# Reshaping a minibinder against a putative pre-16S rRNA nuclease

The surface covered by the binder was mostly helical, with small hydrophobic side chains and a tyrosine bordered by loops and charged residues. It belonged to a putative pre-16S rRNA nuclease from Eubacteriales. No binder here was made or tested; all structures and outcomes are computed predictions.

Target sequence: MIILGIDLGKARTGVAVCDRAEMLASPLCVIHERSKERLLERIAQLSEERRAEQIALGLPKNMDGSEGESAQNAREFGALLQEKTGLPVAFVDERGTTVTAHGYLNQTDVRGKKRKAVVDSVAAVIILQNYLDYRRNCL

Starting binder, 89 residues: NDEEEDRIDIEIILVGVIFAVLLEQQGQRAADRFLALYIAENRLAPRARRVFERLLRINRRSAAGAERFALRELRRAVRRFRRRARARQ

In silico complex, binder last:
């Protein structure tokens, strides 16, 4: 199954894709879009171009496991995305992924737009890779 | 050329950070599986292959050792990238 991984952001949304054998998540792109409607359209285009069969969407819970505004926004976006694409959307807990990636990048002095591009790509890939590992082990 | 060397160093940075995050969040097995598959499924420049294969070997012995090695290689890749960028000014 070809699956897209999505790291939803206000201005930048990271996208990853896997192979049909569900072995490896790879970075696909970063979408620079603040409009929810245009973002939905762009992801729908990508899913069609890549013949995706499912979407894994990051769910940014609070560190204590509770769901705040960001998590609710992701759930709302996921519902709209499923409606737009007709594809199943799975939510993937992403607590701490971005914080951890920034920690490593701080220690290596990666700055500016290169840092943002790396963080966005890392988050999307890890969301998808965690989901692939879950599917292999639990489904 | 500089473009190719930039690509190699960016790949080392990206894969190294992914590995370190997986190691922290999911442990040695998850990080091992990711990196082993990455090495098997991608065409790697010799320099990148050597880094990733060594990281894999270290991780099979020590999570803490693997994290330290990954961080060292990340810093080296960043320094190489920045040196080339300055030379182009």
């Amino acid at each position: 199954m070809i699956i897209l991984g999505i790291d939803l952001g206000k201005a930048r949304t990271g996208v990853a894709v896997c192979d049909r054998a569900e072995m490896l998540a790879s970075p696909l792109c970063v979408i620079h879009e603040r409009s929810k409607e245009r973002l939905l359209e762009r992801i729908a285009q990508l899913s069609e171009e890549r013949r995706a069969e499912q979407i894994a969407l990051g769910l940014p819970k609070n560190m204590d496991g509770s769901e705040g505004e960001s998590a609710q926004n992701a759930r709302e976006f996921g519902a709209l995305l499923q409606e737009k694409t007709g594809l199943p959307v799975a939510f993937v807990d992403e607590r701490g992924t971005t914080v951890t990636a920034h920690g490593y990048l701080n220690q290596t002095d990666v700055r500016g737009k290169k840092r943002k591009a790396v963080v966005d790509s890392v988050a999307a890939v890890i969301i998808l890779q965690n989901y692939l590992d879950y599917r292999r082990n639990c489904l | 050329n500089d473009e190719e060397e930039d690509r190699i160093d960016i790949e080392i940075i990206l894969v190294g950070v992914i590995f370190a995050v997986l190691l922290e969040q999911q442990g040695q097995r998850a990080a091992d599986r990711f990196l082993a598959l990455y090495i098997a499924e991608n065409r790697l420049a010799p320099r990148a292959r050597r880094v990733f294969e060594r990281l894999l070997r270290i991780n099979r012995r020590s999570a803490a050792g693997a994290e330290r090695f990954a961080l060292r290689e990340l810093r080296r890749a960043v320094r190489r990238f920045r040196r080339r960028a300055r030379a182009r000014q």

The binder's helix 1 lay against target Ala101, Tyr104, Val122 and Ile126. Helix 2 covered target Met23 and Leu24, while helix 4 ran from target Tyr104 toward Lys114. Each round altered the incumbent, the best design so far.

## Round 1: Leu14Lys/Arg33Gln

Leu14Lys/Arg33Gln ranked lower than the starting design. Binder Leu14, on helix 1, had grazed target Pro27, Val118 and Val122, and Arg33, on helix 2, had rested against target Arg136. The variant could not be placed reliably. A charge near hydrophobic residues may have been costly, though neither change was tried alone.

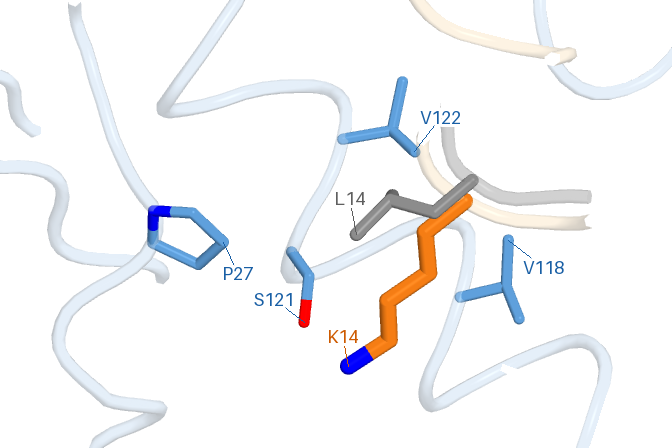
Leu14Lys, with the old side chain gray, the new one orange, and target Pro27, Val118, Ser121 and Val122 blue. Each close-up shows one of several predicted models, with close polar atoms joined by dashes; the text follows the consensus of the predictions, so the two can differ.

## Round 2: Val17Leu/Arg33Met

With Val17Leu/Arg33Met, the ranking hardly moved, so the incumbent stayed. The longer leucine on helix 1 kept target Val122 and exchanged Ala101 for Tyr104 and Leu105. Methionine removed a positive charge beside target Arg136 but also gave up most of that packing.

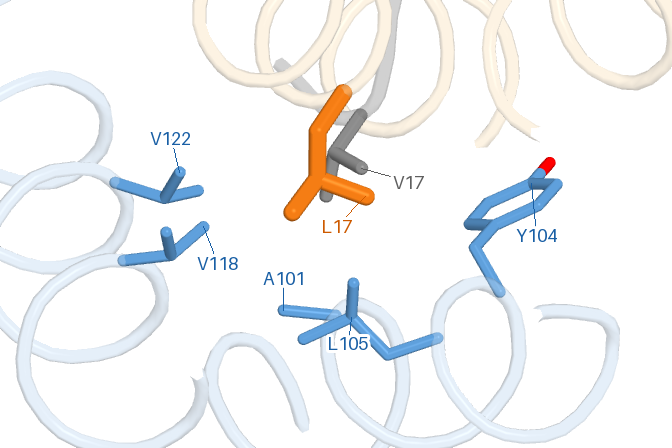
Val17Leu among target Ala101, Tyr104, Leu105 and Val122.

## Round 3: Gln25Ala/Phe34Ile

Gln25Ala/Phe34Ile came out lower. Binder Gln25 had hydrogen-bonded to target Thr97, and Phe34 had leaned on target Leu24 and Gln129. No dependable binding geometry emerged, but alanine cannot form that bond, and isoleucine lacks the ring's reach.

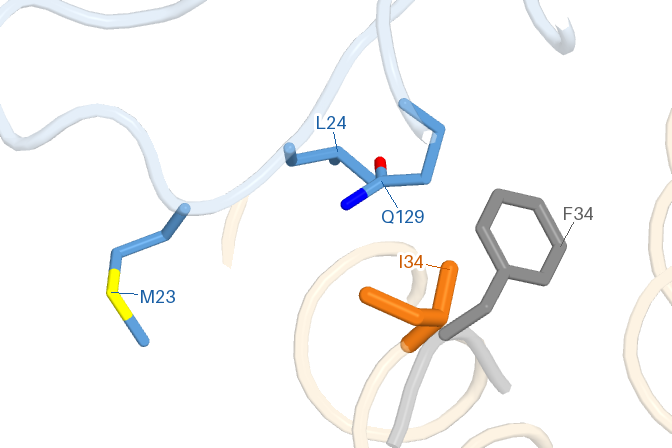
Phe34Ile beside target Met23, Leu24 and Gln129.

## Round 4: Phe81Leu

Phe81Leu ranked higher and was carried forward. The phenylalanine on helix 4 had packed against target Lys114, which leucine only brushed. This reduced contact does not explain the gain.

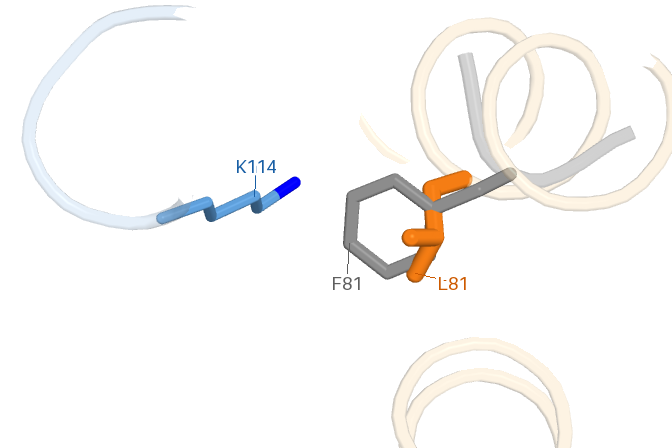
Phe81Leu near target Lys114.

## Round 5: Val21Trp/Glu67Tyr

The pair Val21Trp/Glu67Tyr ranked far lower. Binder Val21 had nestled among target Thr100, Ala101, Tyr104 and Ile126, while Glu67, on helix 4, hydrogen-bonded to that tyrosine. The new complex was too uncertain to interpret, though tryptophan plausibly overfilled the valine's site.

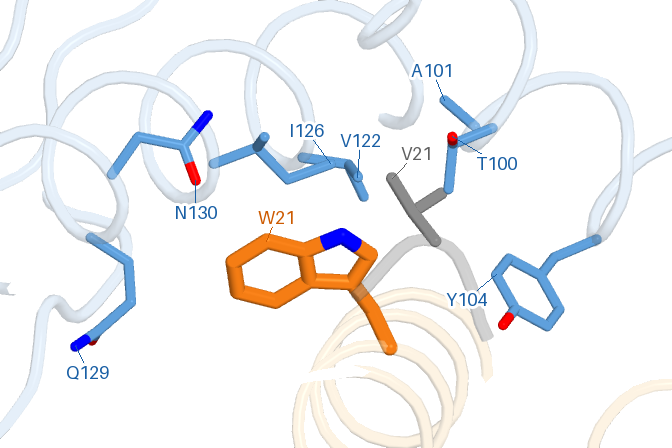
Val21Trp amid target Thr100, Ala101, Tyr104 and Ile126.

## Round 6: Glu67Arg

On its own, Glu67Arg ranked lower. Glutamate's hydrogen bond and packing with target Tyr104 gave way to a glancing contact, and binder Leu14 lost target Val122. Surrendering the tyrosine contacts with nothing in return was the likely cost.

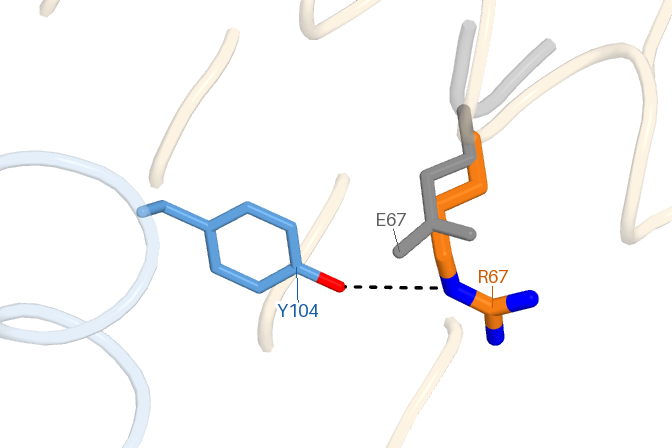
Glu67Arg next to target Tyr104.

## Round 7: Glu24Gln/Arg33Lys

Glu24Gln/Arg33Lys ranked about level with the incumbent and was not kept. The hydrogen bond from binder position 24 moved from target Tyr104 to Thr100. Lysine still held a positive charge near target Arg136, without arginine's packing.

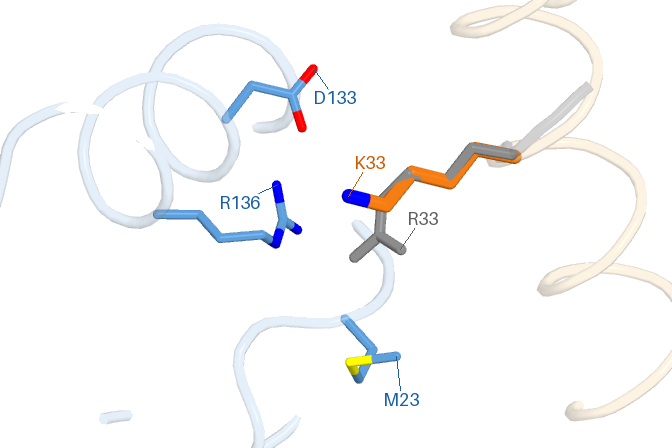
Arg33Lys with target Met23, Asp133 and Arg136.

## Round 8: Ala20Leu/Leu74Met

Ala20Leu/Leu74Met ranked far higher and became the incumbent. Both positions kept their partners, target Tyr104 for Leu20 on helix 1 and target Thr108 for Met74 on helix 4, while binder Ile13 gained target Val110. Leucine may cover the aromatic ring better than alanine, and flexible methionine may fit more easily, but their contributions cannot be separated.

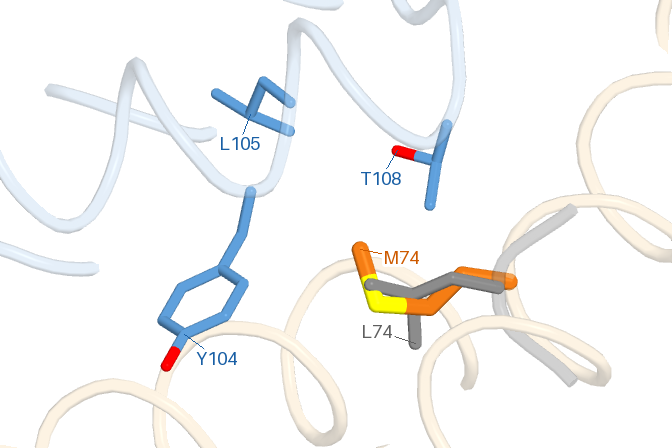
Leu74Met beside target Tyr104, Leu105 and Thr108.

## Round 9: Phe34Trp/Glu41Gln

With Phe34Trp/Glu41Gln the design ranked higher, and both helix 2 changes were retained. Tryptophan kept target Leu24, added Val125 and Gln129, and hydrogen-bonded to the backbone of target Ala25. Gln41 packed against target Leu24 as glutamate had. The larger ring, with its NH donor, offers a plausible explanation, although it was not tried alone.

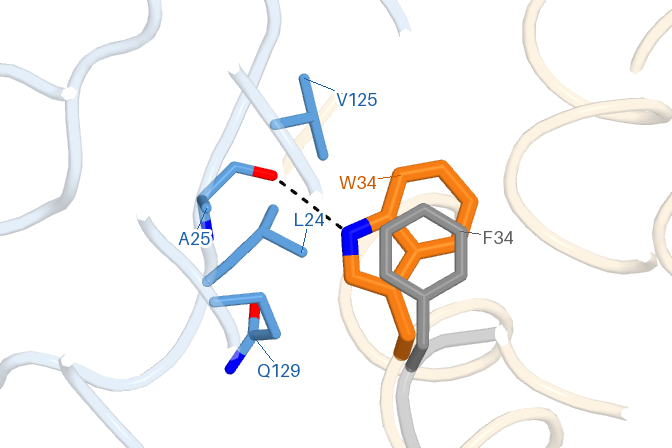
Phe34Trp among target Leu24, Ala25, Val125 and Gln129.

## Round 10: Asp32Glu/Ala63Pro

Asp32Glu/Ala63Pro left the ranking essentially unchanged and the incumbent in place. These binder positions, on helices 2 and 4, made no lasting target contact before or after.

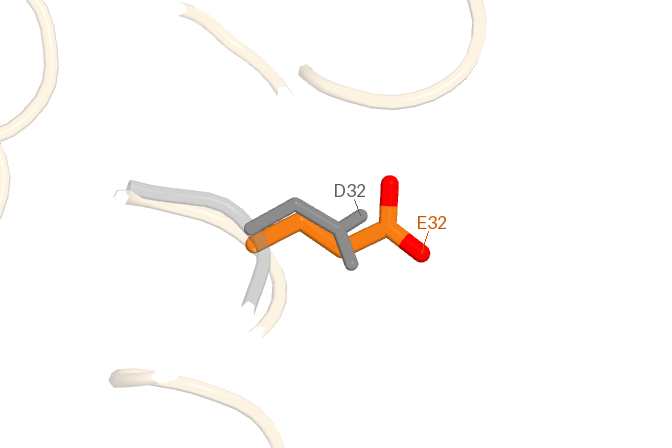
Asp32Glu, with no target residue near enough to draw.

## Round 11: Arg33Gln/Trp34Ile

Arg33Gln/Trp34Ile ranked much lower. Binder Arg33 by now formed a salt bridge with target Asp133, which glutamine lost. Isoleucine held only target Gln129, forfeiting Leu24, Val125 and the backbone bond to Ala25. Together with round 3, this suggested that the site prefers a large aromatic side chain.

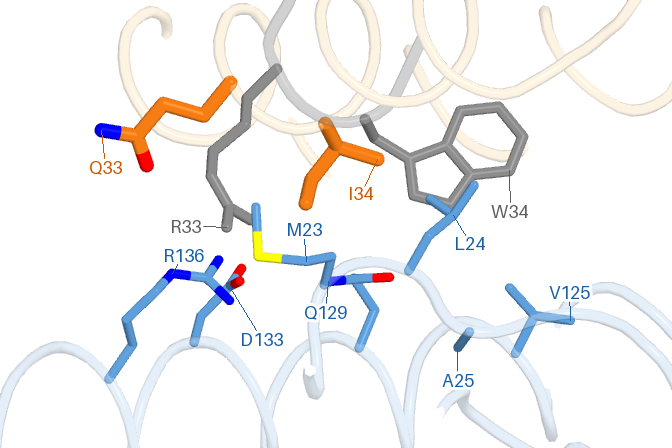
Arg33Gln/Trp34Ile with target Leu24, Ala25, Gln129 and Asp133.

## Round 12: Val21Tyr/Arg82Asp

The variant carrying Val21Tyr/Arg82Asp ranked far lower. Tyrosine kept target Thr100 and Ile126 but lost Ala101, again hinting at limited room. On helix 4, Arg82 had made a salt bridge and a backbone hydrogen bond with target Asp109; aspartate paired with target Lys114 instead. Either change could have been responsible.

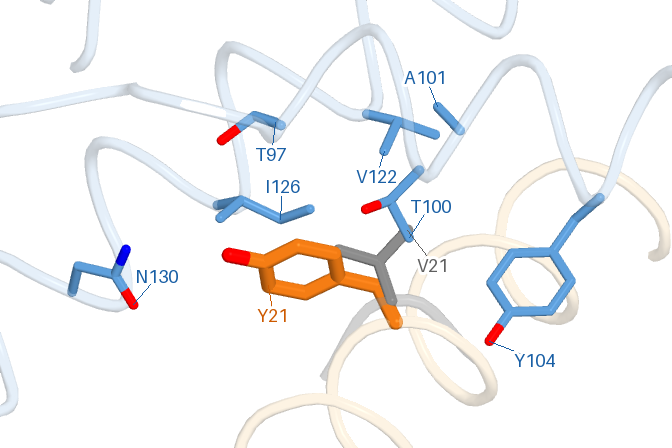
Val21Tyr amid target Thr100, Ala101, Tyr104 and Ile126.

## Round 13: Leu20Ile/Glu67Val

Leu20Ile/Glu67Val ranked far below the incumbent. Binder position 20 still packed against target Tyr104, and position 67 only skimmed it before and after, so the direct contacts explain little. Binder Val21 lost target Thr100. Both new side chains branch beside the backbone, which helices generally disfavor, and that may have contributed.

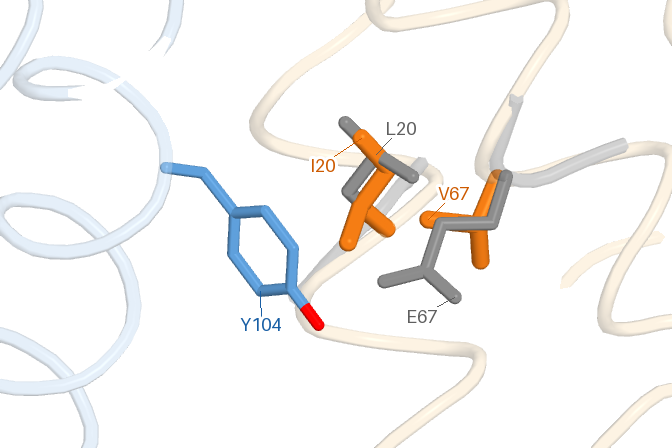
Leu20Ile/Glu67Val around target Tyr104.

## Round 14: Ile10Asp/Val17Thr

Ile10Asp/Val17Thr ranked higher and replaced the incumbent. On helix 1, Ile10 had merely rested against target Lys114, whereas aspartate formed a salt bridge with it. Threonine, close to valine in shape, preserved contacts with target Ala101, Leu105, Val118 and Val122. The charge pair may have helped, though neither change was isolated.

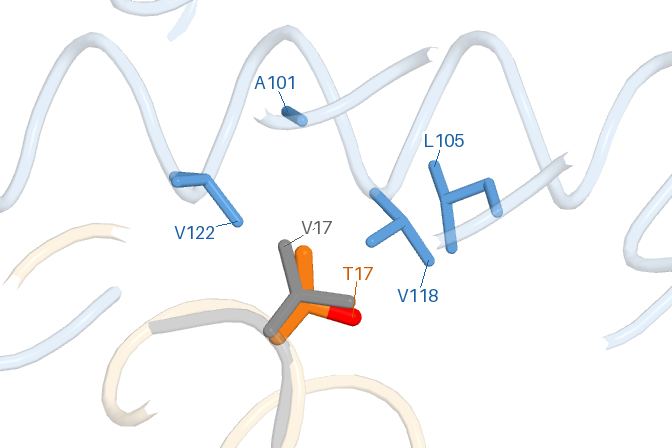
Val17Thr among target Ala101, Leu105, Val118 and Val122.

## Round 15: Glu24Tyr/Glu67Trp

Glu24Tyr/Glu67Trp roughly tied with the incumbent and was set aside. Both binder glutamates had hydrogen-bonded to target Tyr104. The new tyrosine lay against target Thr100 and the tryptophan against Tyr104, so aromatic packing may have offset the lost bonds.

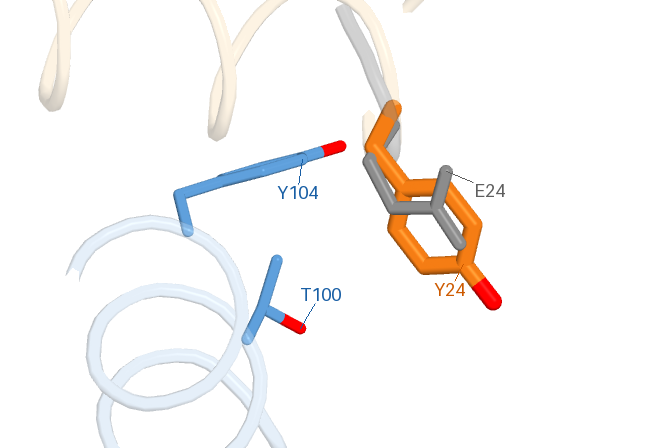
Glu24Tyr beside target Thr100 and Tyr104.

## Round 16: Leu20Arg/Arg33Glu

Leu20Arg/Arg33Glu lowered the ranking. Binder Arg20 still covered target Tyr104 and added hydrogen bonds to its backbone and to target Gln107. Binder Glu33, however, lost the salt bridge to target Asp133. New hydrogen bonds need not pay off, since polar groups must shed water to form them.

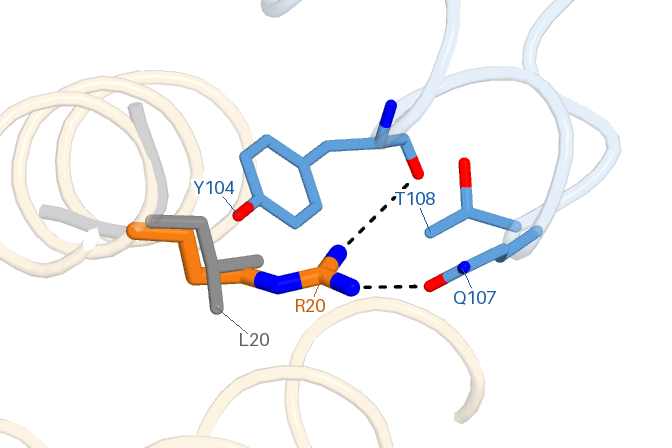
Leu20Arg near target Tyr104, Gln107 and Thr108.

## Round 17: Glu24Lys/Gln25Glu

After Glu24Lys/Gln25Glu, the design ranked about the same, and the incumbent stood. Lysine retained packing with target Thr100 and Tyr104 but not the hydrogen bond to the tyrosine. Binder Gln25 had bonded to target Thr97, Thr100 and the Gly96 backbone; glutamate kept only Thr100. This polar edge appeared forgiving.

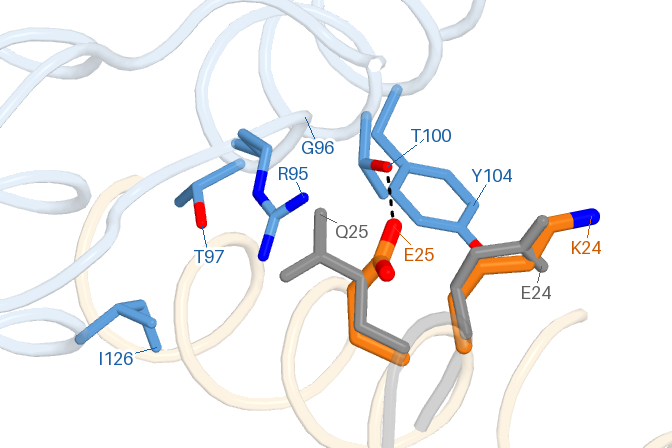
Glu24Lys/Gln25Glu with target Gly96, Thr97, Thr100 and Tyr104.

## Round 18: Arg33Val/Val78Trp

Arg33Val/Val78Trp made little difference to the ranking and was not adopted. Binder Val78, on helix 4, had only grazed the target, whereas tryptophan packed against target Asp109, Val110 and Lys114 and bonded to the Asp109 backbone. Binder Val33 lost the bridge to target Asp133, so gains and losses may have cancelled.

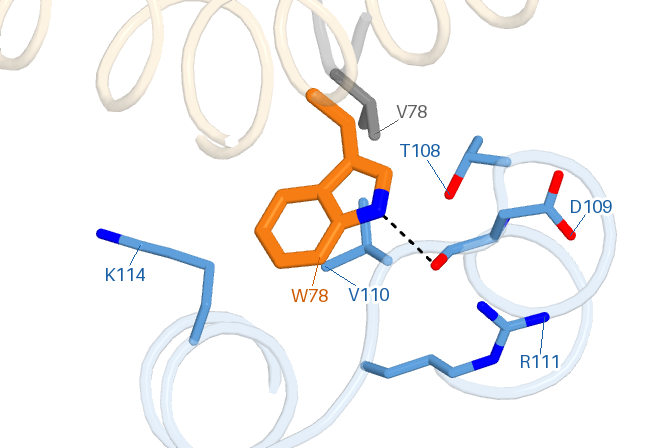
Val78Trp beside target Asp109, Val110 and Lys114.

## Round 19: Leu14Gln/Ile18Phe

Leu14Gln/Ile18Phe ranked far lower. Glutamine traded packing against target Pro27 for a hydrogen bond to Ser121. Phenylalanine kept target Val122 and Val125 and added Ser121, while binder Thr17, Glu24 and Gln25 each lost contacts. Extra polarity or bulk may have unsettled helix 1.

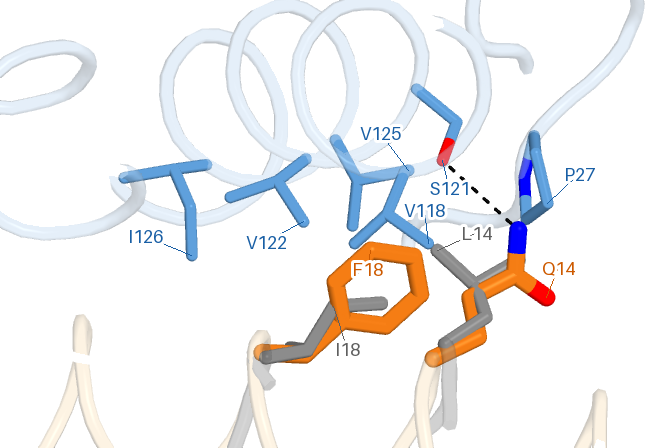
Leu14Gln/Ile18Phe among target Pro27, Ser121, Val122 and Val125.

## What this target wants from a binder

The best design came from round 14 and ranked far higher than the start. It carried Ile10Asp/Val17Thr/Ala20Leu/Phe34Trp/Glu41Gln/Leu74Met/Phe81Leu, and its interface was predicted with confidence.

Final binder: NDEEEDRIDDEIILVGTIFLVLLEQQGQRAADRWLALYIAQNRLAPRARRVFERLLRINRRSAAGAERFALREMRRAVRRLRRRARARQ

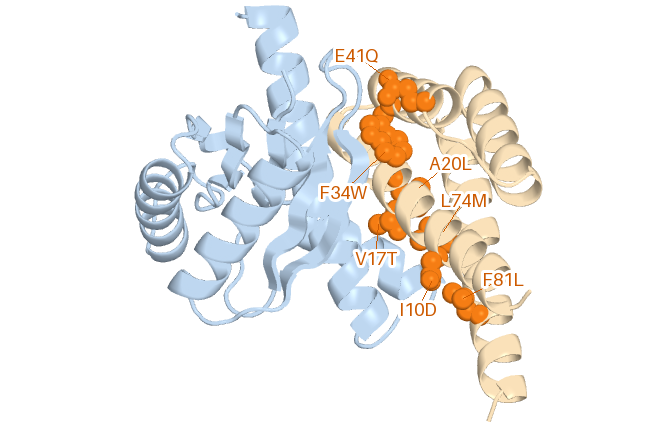
The final complex, with the target pale blue, the binder pale orange and side chains differing from the start as orange spheres.

The predictions favor a closely fitted helix 1: binder Leu14 against target Pro27, compact Thr17, Ile18 and Val21 over the patch around target Ala101 and Val122, and Leu20 on target Tyr104. On helix 2 they favor Trp34, which combines broad packing with a bond to the target backbone. On helix 4, Met74 against target Thr108 belonged to a successful pair, and leucine outranked phenylalanine at position 81.

At the rim, the favored design matches charges, with binder Asp10, Arg33 and Arg82 facing target Lys114, Asp133 and Asp109. Binder positions 24, 25 and 33 tolerated some substitutions.

Because most changes came in pairs, the cautions are largely inferences. The predictions disfavor large rings at binder positions 18 and 21, polar side chains at 14, isoleucine at 20 or 34, arginine at 67 and a reversed charge at 82.